# Tuning a minibinder against a DUF4376 protein

The target is a DUF4376 domain-containing protein from Bastillevirinae, a group of bacteriophages. The sequence shown may be just one domain of it.

Target: MIFDNLPLYERELITRGFDKMIPDYQNSLMNAISRKTGMLLWQIRAEDILKYHKDLKISMHNEFCEIAIAGGFTATNGHRYRTNADDQTNFLGKMIFLLMKPETAEVGWKAEDVGDYVIHTKEEWLQVALEGFAHKEAQLTKFNEKTKTIRAATTHDQVVAVSWSGDGPHK

The site is a mostly helical surface, with a hydrophobic middle and polar and charged residues around the rim. A 72-residue minibinder meets it mainly through its third and fourth helices.

Starting binder: MEEEEKLIKELFENDPELKKRIFEEGLKSVELASKLVEKFQELQKKDPFKFARYGYAFMVLVRRFLEEKGII

This is the structural model for those sequences.
């Protein structure tokens, strides 16, 4: 998890916000902003600190989104399927194959819960493929909406309040 | 016009003849299949969000095409 790998002052930023951090963590954050931007410490303004908080939060949500997509999905047929970038391209390639060979009755495709290829009717496989793209779209839509909420924030408390899972500022 | 058709038209940058060839005449040539794959691969690199949406839309249209032809 990106959160568990953050330095303590960034973890405090994510969970408490700048104004509620102890001075030592505030100073560490100011130094991090200075290193990232090239600004001298006395040039850093409140808006720069809020921007750093927002950028860090968005980066965390981006990782959560990528993990959710790579984790795959459970289809309505009860099987689990991968949906990484290669899998998505292969879904489209098989769709194109089915257009070229419409007489095809069955599609073999790997189900992660089985650990091997499962035979699907053409109709069943089409539904699995649709659900796979819907899964990816849902995660990317969620990321986009969370990002818009984060960018609209005007306080650190508002950024802290944005949760990916609903289970806290770091999830 | 359905949202799915609109999205697929955007993918092909107002190339309705390519869309027509794919859906009405069938995807009978390696050239057409290659162009389609290349378009989606380019889109995945440029904009994964649009890739997911357009991929979904493409699959819906293929399913509808097969249903309309009585294949499924």
């Amino acid at each position: 998890m990106i959160f568990d790998n953050l330095p303590l002052y960034e973890r405090e930023l994510i969970t408490r916000g700048f104004d509620k951090m102890i001075p030592d963590y505030q100073n560490s954050l100011m130094n991090a902003i200075s290193r990232k931007t090239g600004m001298l410490l006395w040039q850093i303004r409140a808006e720069d600190i809020l921007k750093y908080h927002k950028d860090l939060k968005i980066s965390m949500h981006n990782e959560f989104c990528e993990i959710a997509i790579a984790g795959g999905f459970t289809a309505t047929n009860g099987h689990r399927y991968r949906t990484n970038a290669d899998d998505q391209t292969n879904f489209l390639g098989k769709m194109i194959f089915l257009l070229m060979k419409p007489e095809t009755a069955e599609v073999g495709w790997k189900a992660e819960d089985v650990g091997d290829y499962v035979i699907h009717t053409k109709e069943e496989w089409l539904q699995v493929a649709l659900e796979g793209f819907a899964h990816k779209e849902a995660q990317l839509t969620k990321f986009n909406e969370k990002t818009k909420t984060i960018r609209a924030a005007t306080t650190h408390d508002q950024v802290v309040a944005v949760s990916w899972s609903g289970d806290g500022p770091h999830k | 016009m359905e949202e799915e058709e609109k999205l697929i038209k955007e993918l092909f940058e107002n190339d309705p003849e390519l869309k027509k060839r794919i859906f009405e005449e069938g995807l009978k040539s390696v050239e057409l299949a290659s162009k389609l794959v290349e378009k989606f691969q380019e889109l995945q690199k440029k904009d994964p969000f649009k890739f997911a949406r357009y991929g979904y839309a493409f699959m819906v249209l293929v399913r509808r095409f097969l249903e309309e032809k009585g294949i499924i």

All structures and effects described here come from a structural model: they are plausible predictions that no experiment has checked. Each variant mutates the current lead, meaning the best binder so far, beginning with the sequence above.

## 1. p.Pro48Ala, p.Phe51Tyr and p.Val62Phe

Do these mutations damage binding to the target?

Prediction: They do; binding suffers.

All sit in binder helix 4. In the current lead, Pro48 grazes target Lys136 and Leu140, Phe51 rests against target Gln88, Leu92 and Phe133, and Val62 meets target Met95 and Leu99. The variant cannot be placed reliably, so its contacts are unknown. A bulky ring at position 62 may crowd the interface, though no mutation is tested alone.

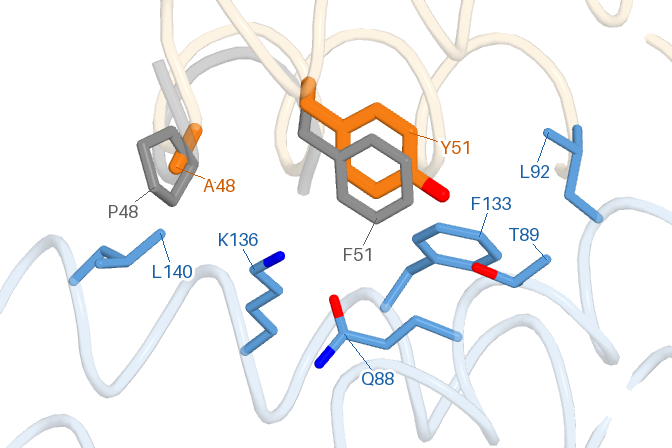
Binder p.Phe51Tyr and p.Pro48Ala near target Gln88, Leu92, Phe133 and Lys136, with old side chains gray, new ones orange and target residues blue. The close-ups each come from a single predicted structure, whose polar contacts are dashed; the text goes by what most predictions agree on, which may be fewer bonds.

## 2. p.Phe49Arg, p.Phe51Ile and p.Leu66Ala

What is the verdict: tighter, looser or the same binding?

Prediction: Looser.

Along binder helix 4, Phe49 normally touches target Leu140, Phe51 lies against target Leu92 and Phe133, and Leu66 skims target Pro102, Lys122 and Leu126. No dependable bound arrangement emerges for the variant. Losing both rings and shortening the leucine plausibly removes too much hydrophobic surface.

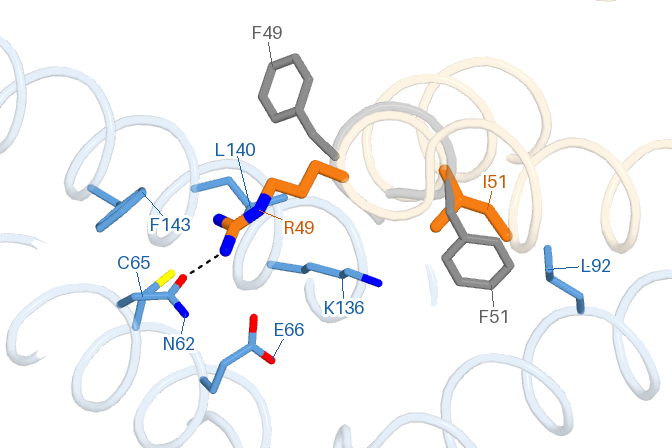
Binder p.Phe49Arg and p.Phe51Ile, with target residues including Leu92, Lys136, Leu140 and Phe143.

## 3. p.Phe51Tyr and p.Gly55Leu

Would you expect this pair to loosen the binder's hold?

Prediction: Yes, it loosens.

Binder Gly55, a helical turn from Phe51, only brushes target Leu92 and Phe133. Glycine lets a helix approach closely, so leucine may simply not fit. That remains an inference, since position 51 also gains a hydroxyl and the variant's placement is uncertain.

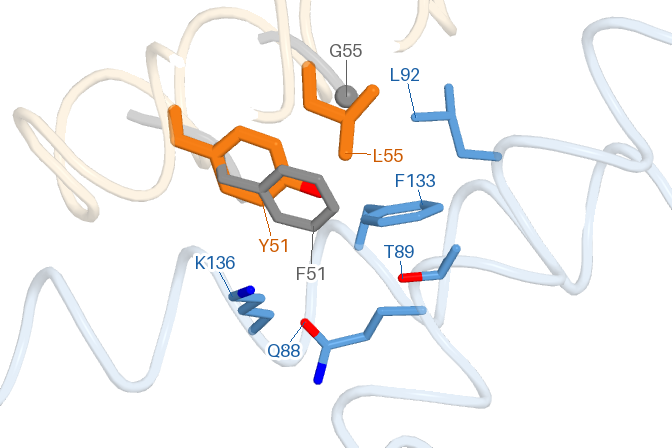
Binder p.Phe51Tyr and p.Gly55Leu near target Gln88, Leu92 and Phe133.

## 4. p.Phe40Gln and p.Met59Arg

Is binding lost with these mutations?

Prediction: Yes, binding declines.

Binder Phe40, in helix 3, covers target Leu92. Binder Met59 reaches from helix 4 into a pocket of target Phe91, Leu92, Met95, Ala129, Leu130 and Phe133. The new contacts are unresolved, but burying polar glutamine and charged arginine against such oily surfaces is probably costly.

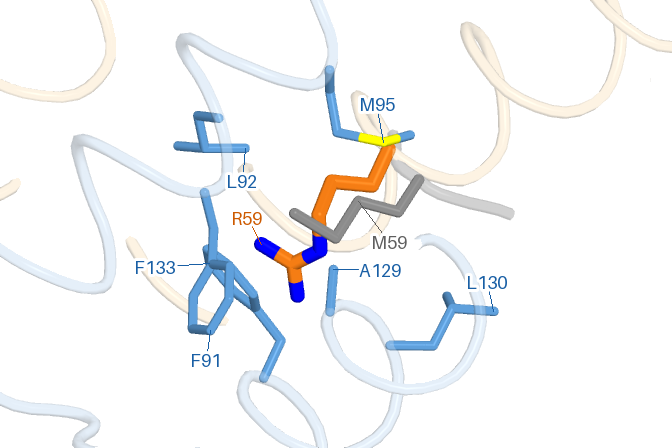
Binder p.Met59Arg, overlaid on the earlier design's pose, among target Phe91, Met95, Leu130 and Phe133.

## 5. p.Ile71Leu

What is the call: keep, cut or indifferent?

Prediction: Keep; binding improves.

In the binder's tail, Ile71 touches target Pro102. Leucine preserves that contact and adds a backbone hydrogen bond to target Lys122, perhaps because moving the side-chain branch outward frees the backbone. Other contacts shift too: binder Leu66 settles against target Pro102, while binder Met59 leaves target Leu92. This variant becomes the current lead.

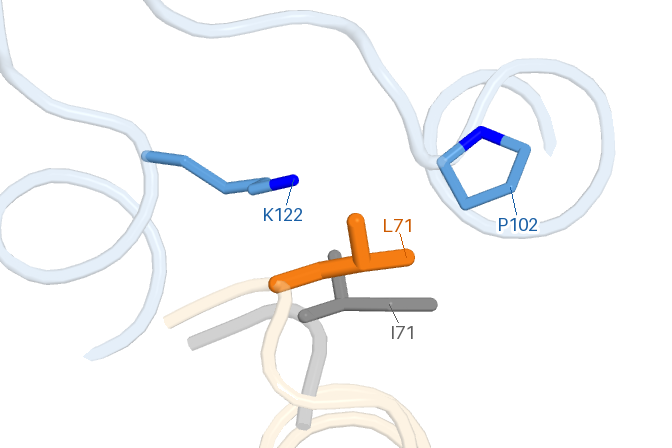
Binder p.Ile71Leu beside target Pro102 and Lys122.

## 6. p.Phe40Tyr, p.Arg53Glu and p.Leu66Met

Does this combination harm binding?

Prediction: It does; binding suffers badly.

In the current lead, binder Phe40 meets target Leu92, binder Arg53 forms a salt bridge with target Glu137, and binder Leu66 touches target Pro102 and Lys122. The variant has no trustworthy docked position. Charge reversal in helix 4 is a reasonable suspect, turning attraction to Glu137 into repulsion, but the other mutations may contribute.

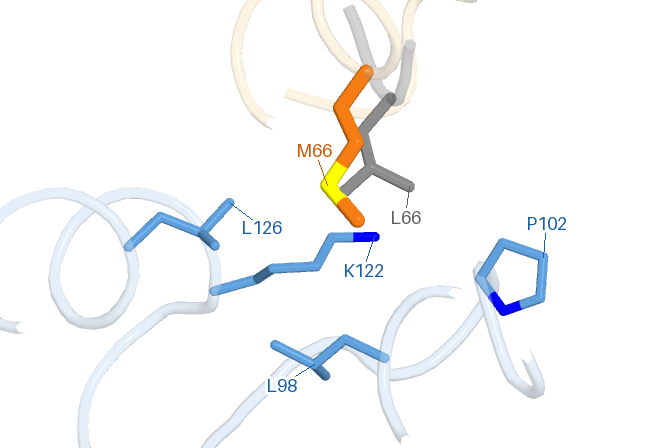
Binder p.Leu66Met near target Leu98, Pro102, Lys122 and Leu126.

## 7. p.Leu32Glu and p.Val37Met

Tighter, looser or the same with this pair?

Prediction: Tighter.

Both sit in binder helix 3. Val37 reaches only target Ile96, whereas the longer, flexible methionine also spans target Leu92 and Gly93. Binder position 32 makes no lasting target contact with either side chain. Broader hydrophobic coverage could explain the gain, although an indirect effect of the glutamate is possible. Both mutations carry forward.

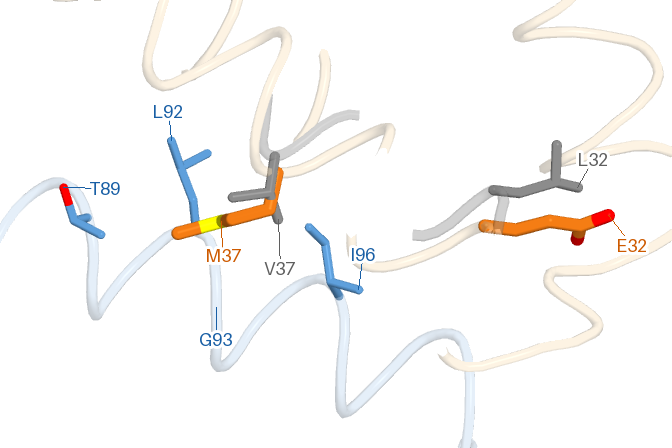
Binder p.Val37Met and p.Leu32Glu, with target Thr89, Leu92, Gly93 and Ile96.

## 8. p.Met37Val, p.Met59Arg and p.Leu71Ile

Would you expect these mutations to weaken the grip?

Prediction: Yes, it weakens.

Restored binder Val37 only grazes target Ile96, and restored Ile71 loses the backbone hydrogen bond to target Lys122. Binder Arg59 hydrogen-bonds to target Gln127 and the Leu126 backbone, but gives up methionine's contacts with target Trp125, Ala129 and Phe133. Binder Arg63 also loses its bond to target Gln127. The new polar interactions apparently cannot repay the combined losses.

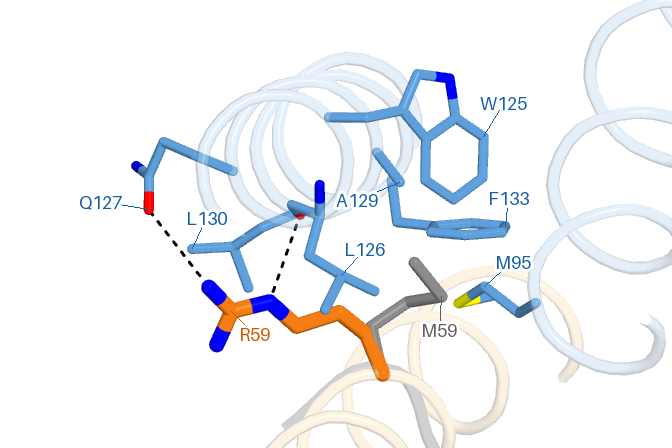
Binder p.Met59Arg among target Met95, Leu126, Gln127, Leu130 and Phe133.

## 9. p.Lys19Leu

Is binding lost with this mutation?

Prediction: No, there is a large gain.

Neither side chain at this position in binder helix 2 steadily touches the target, so direct contact cannot explain the result. Elsewhere, binder loop residue Leu27 nestles against target Leu99, and their backbones form a hydrogen bond. The new leucine may stabilize the binder's fold in a way that positions this loop. It joins the current lead.

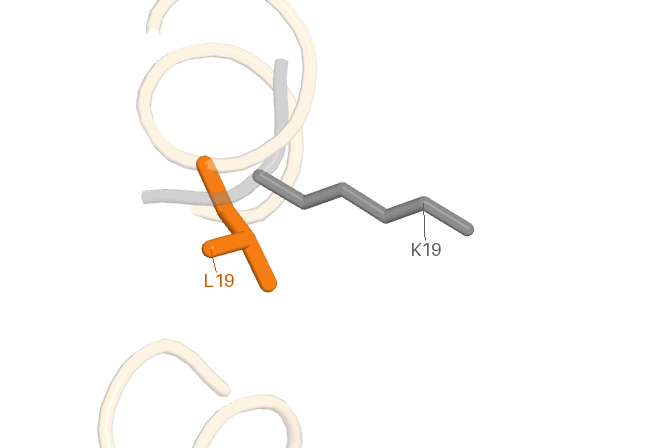
Binder p.Lys19Leu, with no target residue close enough to draw.

## 10. p.Ile72Lys

Keep, cut or indifferent for this mutation?

Prediction: Cut; binding worsens sharply.

At the binder's C-terminus, Ile72 lies against target Lys122 and Glu123. Lysine retains only the Glu123 contact. Binder Leu66 also loses target Lys122, and the backbone bond between binder Leu27 and target Leu99 disappears. A positive charge near target Lys122 may repel the tail and disturb how the whole binder sits.

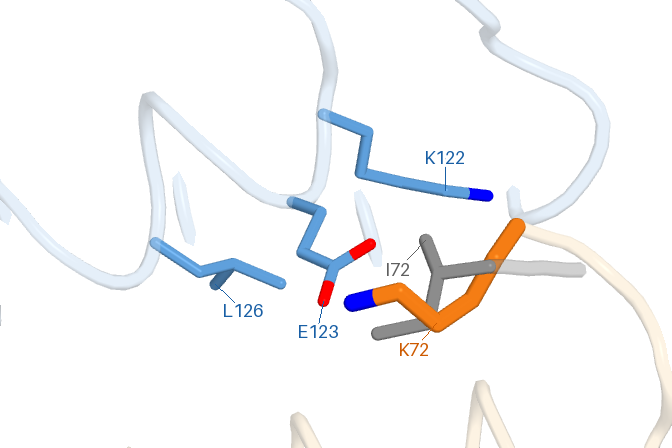
Binder p.Ile72Lys beside target Lys122, Glu123 and Leu126.

## 11. p.Ile8Ala, p.Asn14Asp and p.Val62Gly

Do these mutations damage binding?

Prediction: They don't; binding improves.

Binder positions 8, in helix 1, and 14, in a loop, have no persistent target contact before or after. Binder Gly62 only skims target Met95 and Leu99, where valine made fuller contact. Meanwhile, binder Phe23, Phe58 and Phe65 gain contacts with target Leu99, Ile96 and Pro102, respectively. Removing valine's bulk may let those rings approach, but the credit belongs to the set, and all three carry forward.

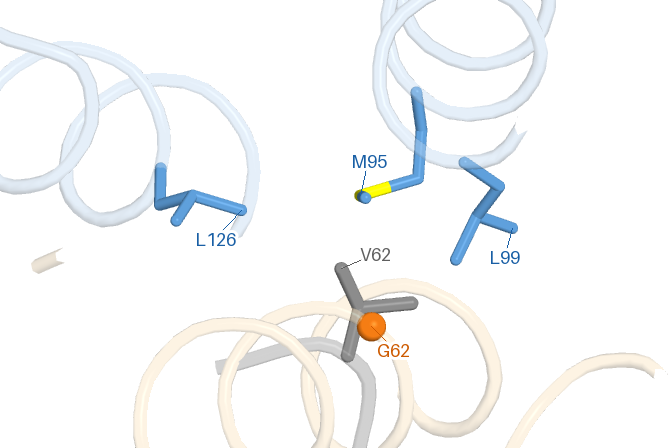
Binder p.Val62Gly near target Met95, Leu99 and Leu126.

## 12. p.Leu71Arg

What is the verdict here: tighter, looser or the same?

Prediction: About the same.

Like leucine, arginine in the binder's tail touches target Pro102 and Glu103 and makes the backbone hydrogen bond to target Lys122. Its hydrocarbon stem can probably stand in for leucine, and neither branches next to the backbone as isoleucine does. The current lead keeps Leu71.

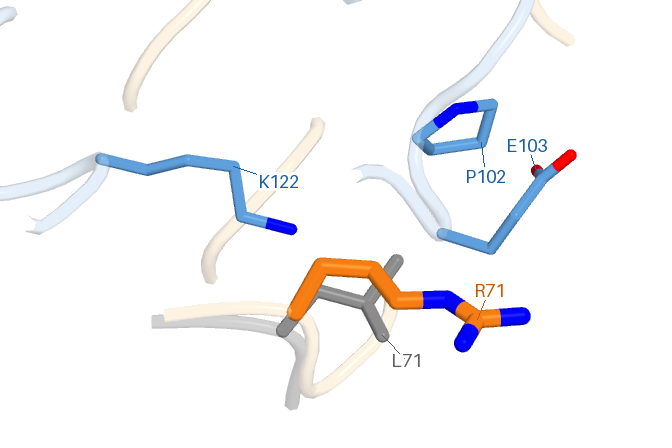
Binder p.Leu71Arg beside target Pro102, Glu103 and Lys122.

## 13. p.Phe51Tyr and p.Met59Phe

Would you expect this pair to loosen the hold?

Prediction: No, the hold is essentially unchanged.

Binder Tyr51 keeps phenylalanine's contacts with target Gln88, Leu92, Phe133 and Lys136. Binder Phe59 retains methionine's pocket contacts and adds target Phe91 and Leu92. Nearby, binder Val60 gains target Leu130 while binder Tyr56 loses target Phe133. The pocket seems to accept another large hydrophobic residue, but the pair brings no clear benefit and is not carried forward.

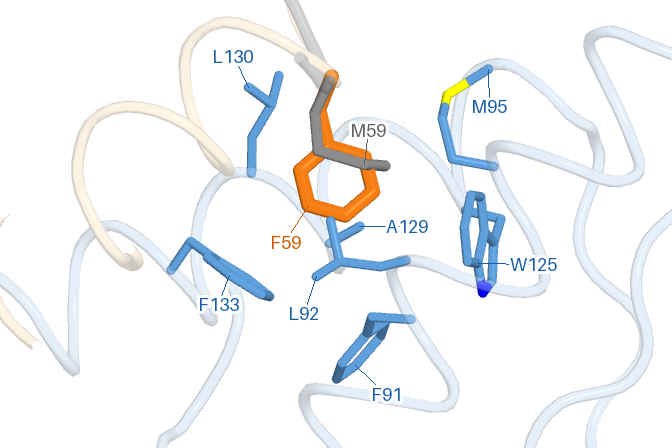
Binder p.Met59Phe among target Phe91, Leu92, Met95, Trp125 and Phe133.

## 14. p.Phe51Ile

Is binding lost with this mutation alone?

Prediction: Yes, binding declines.

Binder Phe51 spans target Gln88, Leu92, Phe133 and Lys136, while isoleucine reaches only Leu92. Binder Met37 also loses target Leu92, although binder Phe40 gains target Ile96. Hydrophobicity alone seems insufficient: an aromatic ring's reach probably matters, consistent with tyrosine being tolerated in the previous variant.

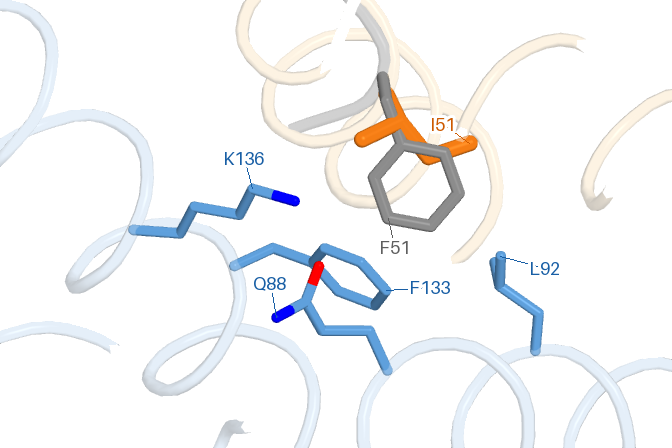
Binder p.Phe51Ile near target Gln88, Leu92, Phe133 and Lys136.

## 15. p.Tyr56Leu and p.Arg63Ala

What is the call on this pair: keep, cut or indifferent?

Prediction: Cut; binding is far worse.

In binder helix 4, Tyr56 covers target Leu130, Phe133 and Ala134, and leucine no longer reaches Ala134. Binder Arg63 lies along target Leu126 and hydrogen-bonds to target Gln127, whereas alanine merely brushes target Met95 and Leu126. Shortening both likely strips away packing and a polar anchor, though their shares cannot be separated.

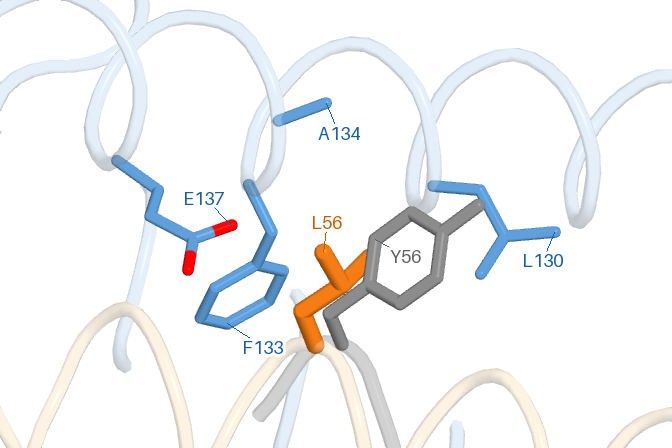
Binder p.Tyr56Leu near target Leu130, Phe133, Ala134 and Glu137.

## 16. p.Phe65Leu

Does this mutation harm binding?

Prediction: It does; binding suffers greatly.

Late in binder helix 4, Phe65 bridges target Leu99 and Pro102. Leucine loses Pro102 and scarcely reaches Leu99. Binder Ile22 and Phe23 also lose target Leu99, suggesting that the ring organizes a hydrophobic cluster that the smaller side chain cannot support.

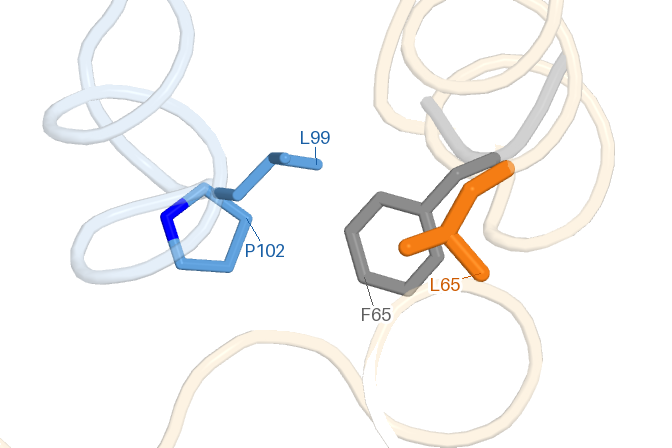
Binder p.Phe65Leu beside target Leu99 and Pro102.

## The resulting binder

The best design is variant 11, predicted to bind far better than the start. It carries p.Ile8Ala, p.Asn14Asp, p.Lys19Leu, p.Leu32Glu, p.Val37Met, p.Val62Gly and p.Ile71Leu.

Final binder: MEEEEKLAKELFEDDPELLKRIFEEGLKSVEEASKLMEKFQELQKKDPFKFARYGYAFMVLGRRFLEEKGLI

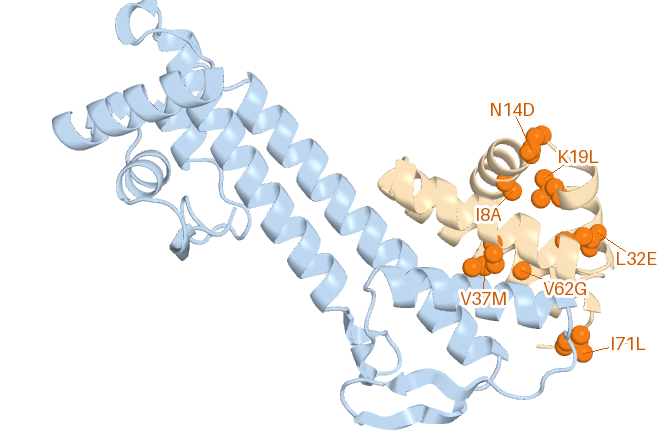
The final complex, with the target pale blue, the binder pale orange and side chains that differ from the start as orange spheres.

## What this target wants

The predictions favor broad hydrophobic coverage of target Leu92, Met95, Ile96, Leu99 and Phe133, largely from binder helix 4. Single mutations support aromatic rings at binder positions 51 and 65, isoleucine over lysine at 72, and leucine or arginine over isoleucine at 71. They also favor leucine at 19, away from direct contact.

Combined mutations suggest, less firmly, methionine at binder position 37, methionine or phenylalanine at 59, tyrosine at 56, and little bulk at 55 and 62. At the rim, they favor keeping binder Arg53 opposite target Glu137 and binder Arg63 opposite target Gln127.

The predictions discourage trading the key rings for smaller aliphatic side chains, burying charge in the central pocket, and placing like charges across the interface.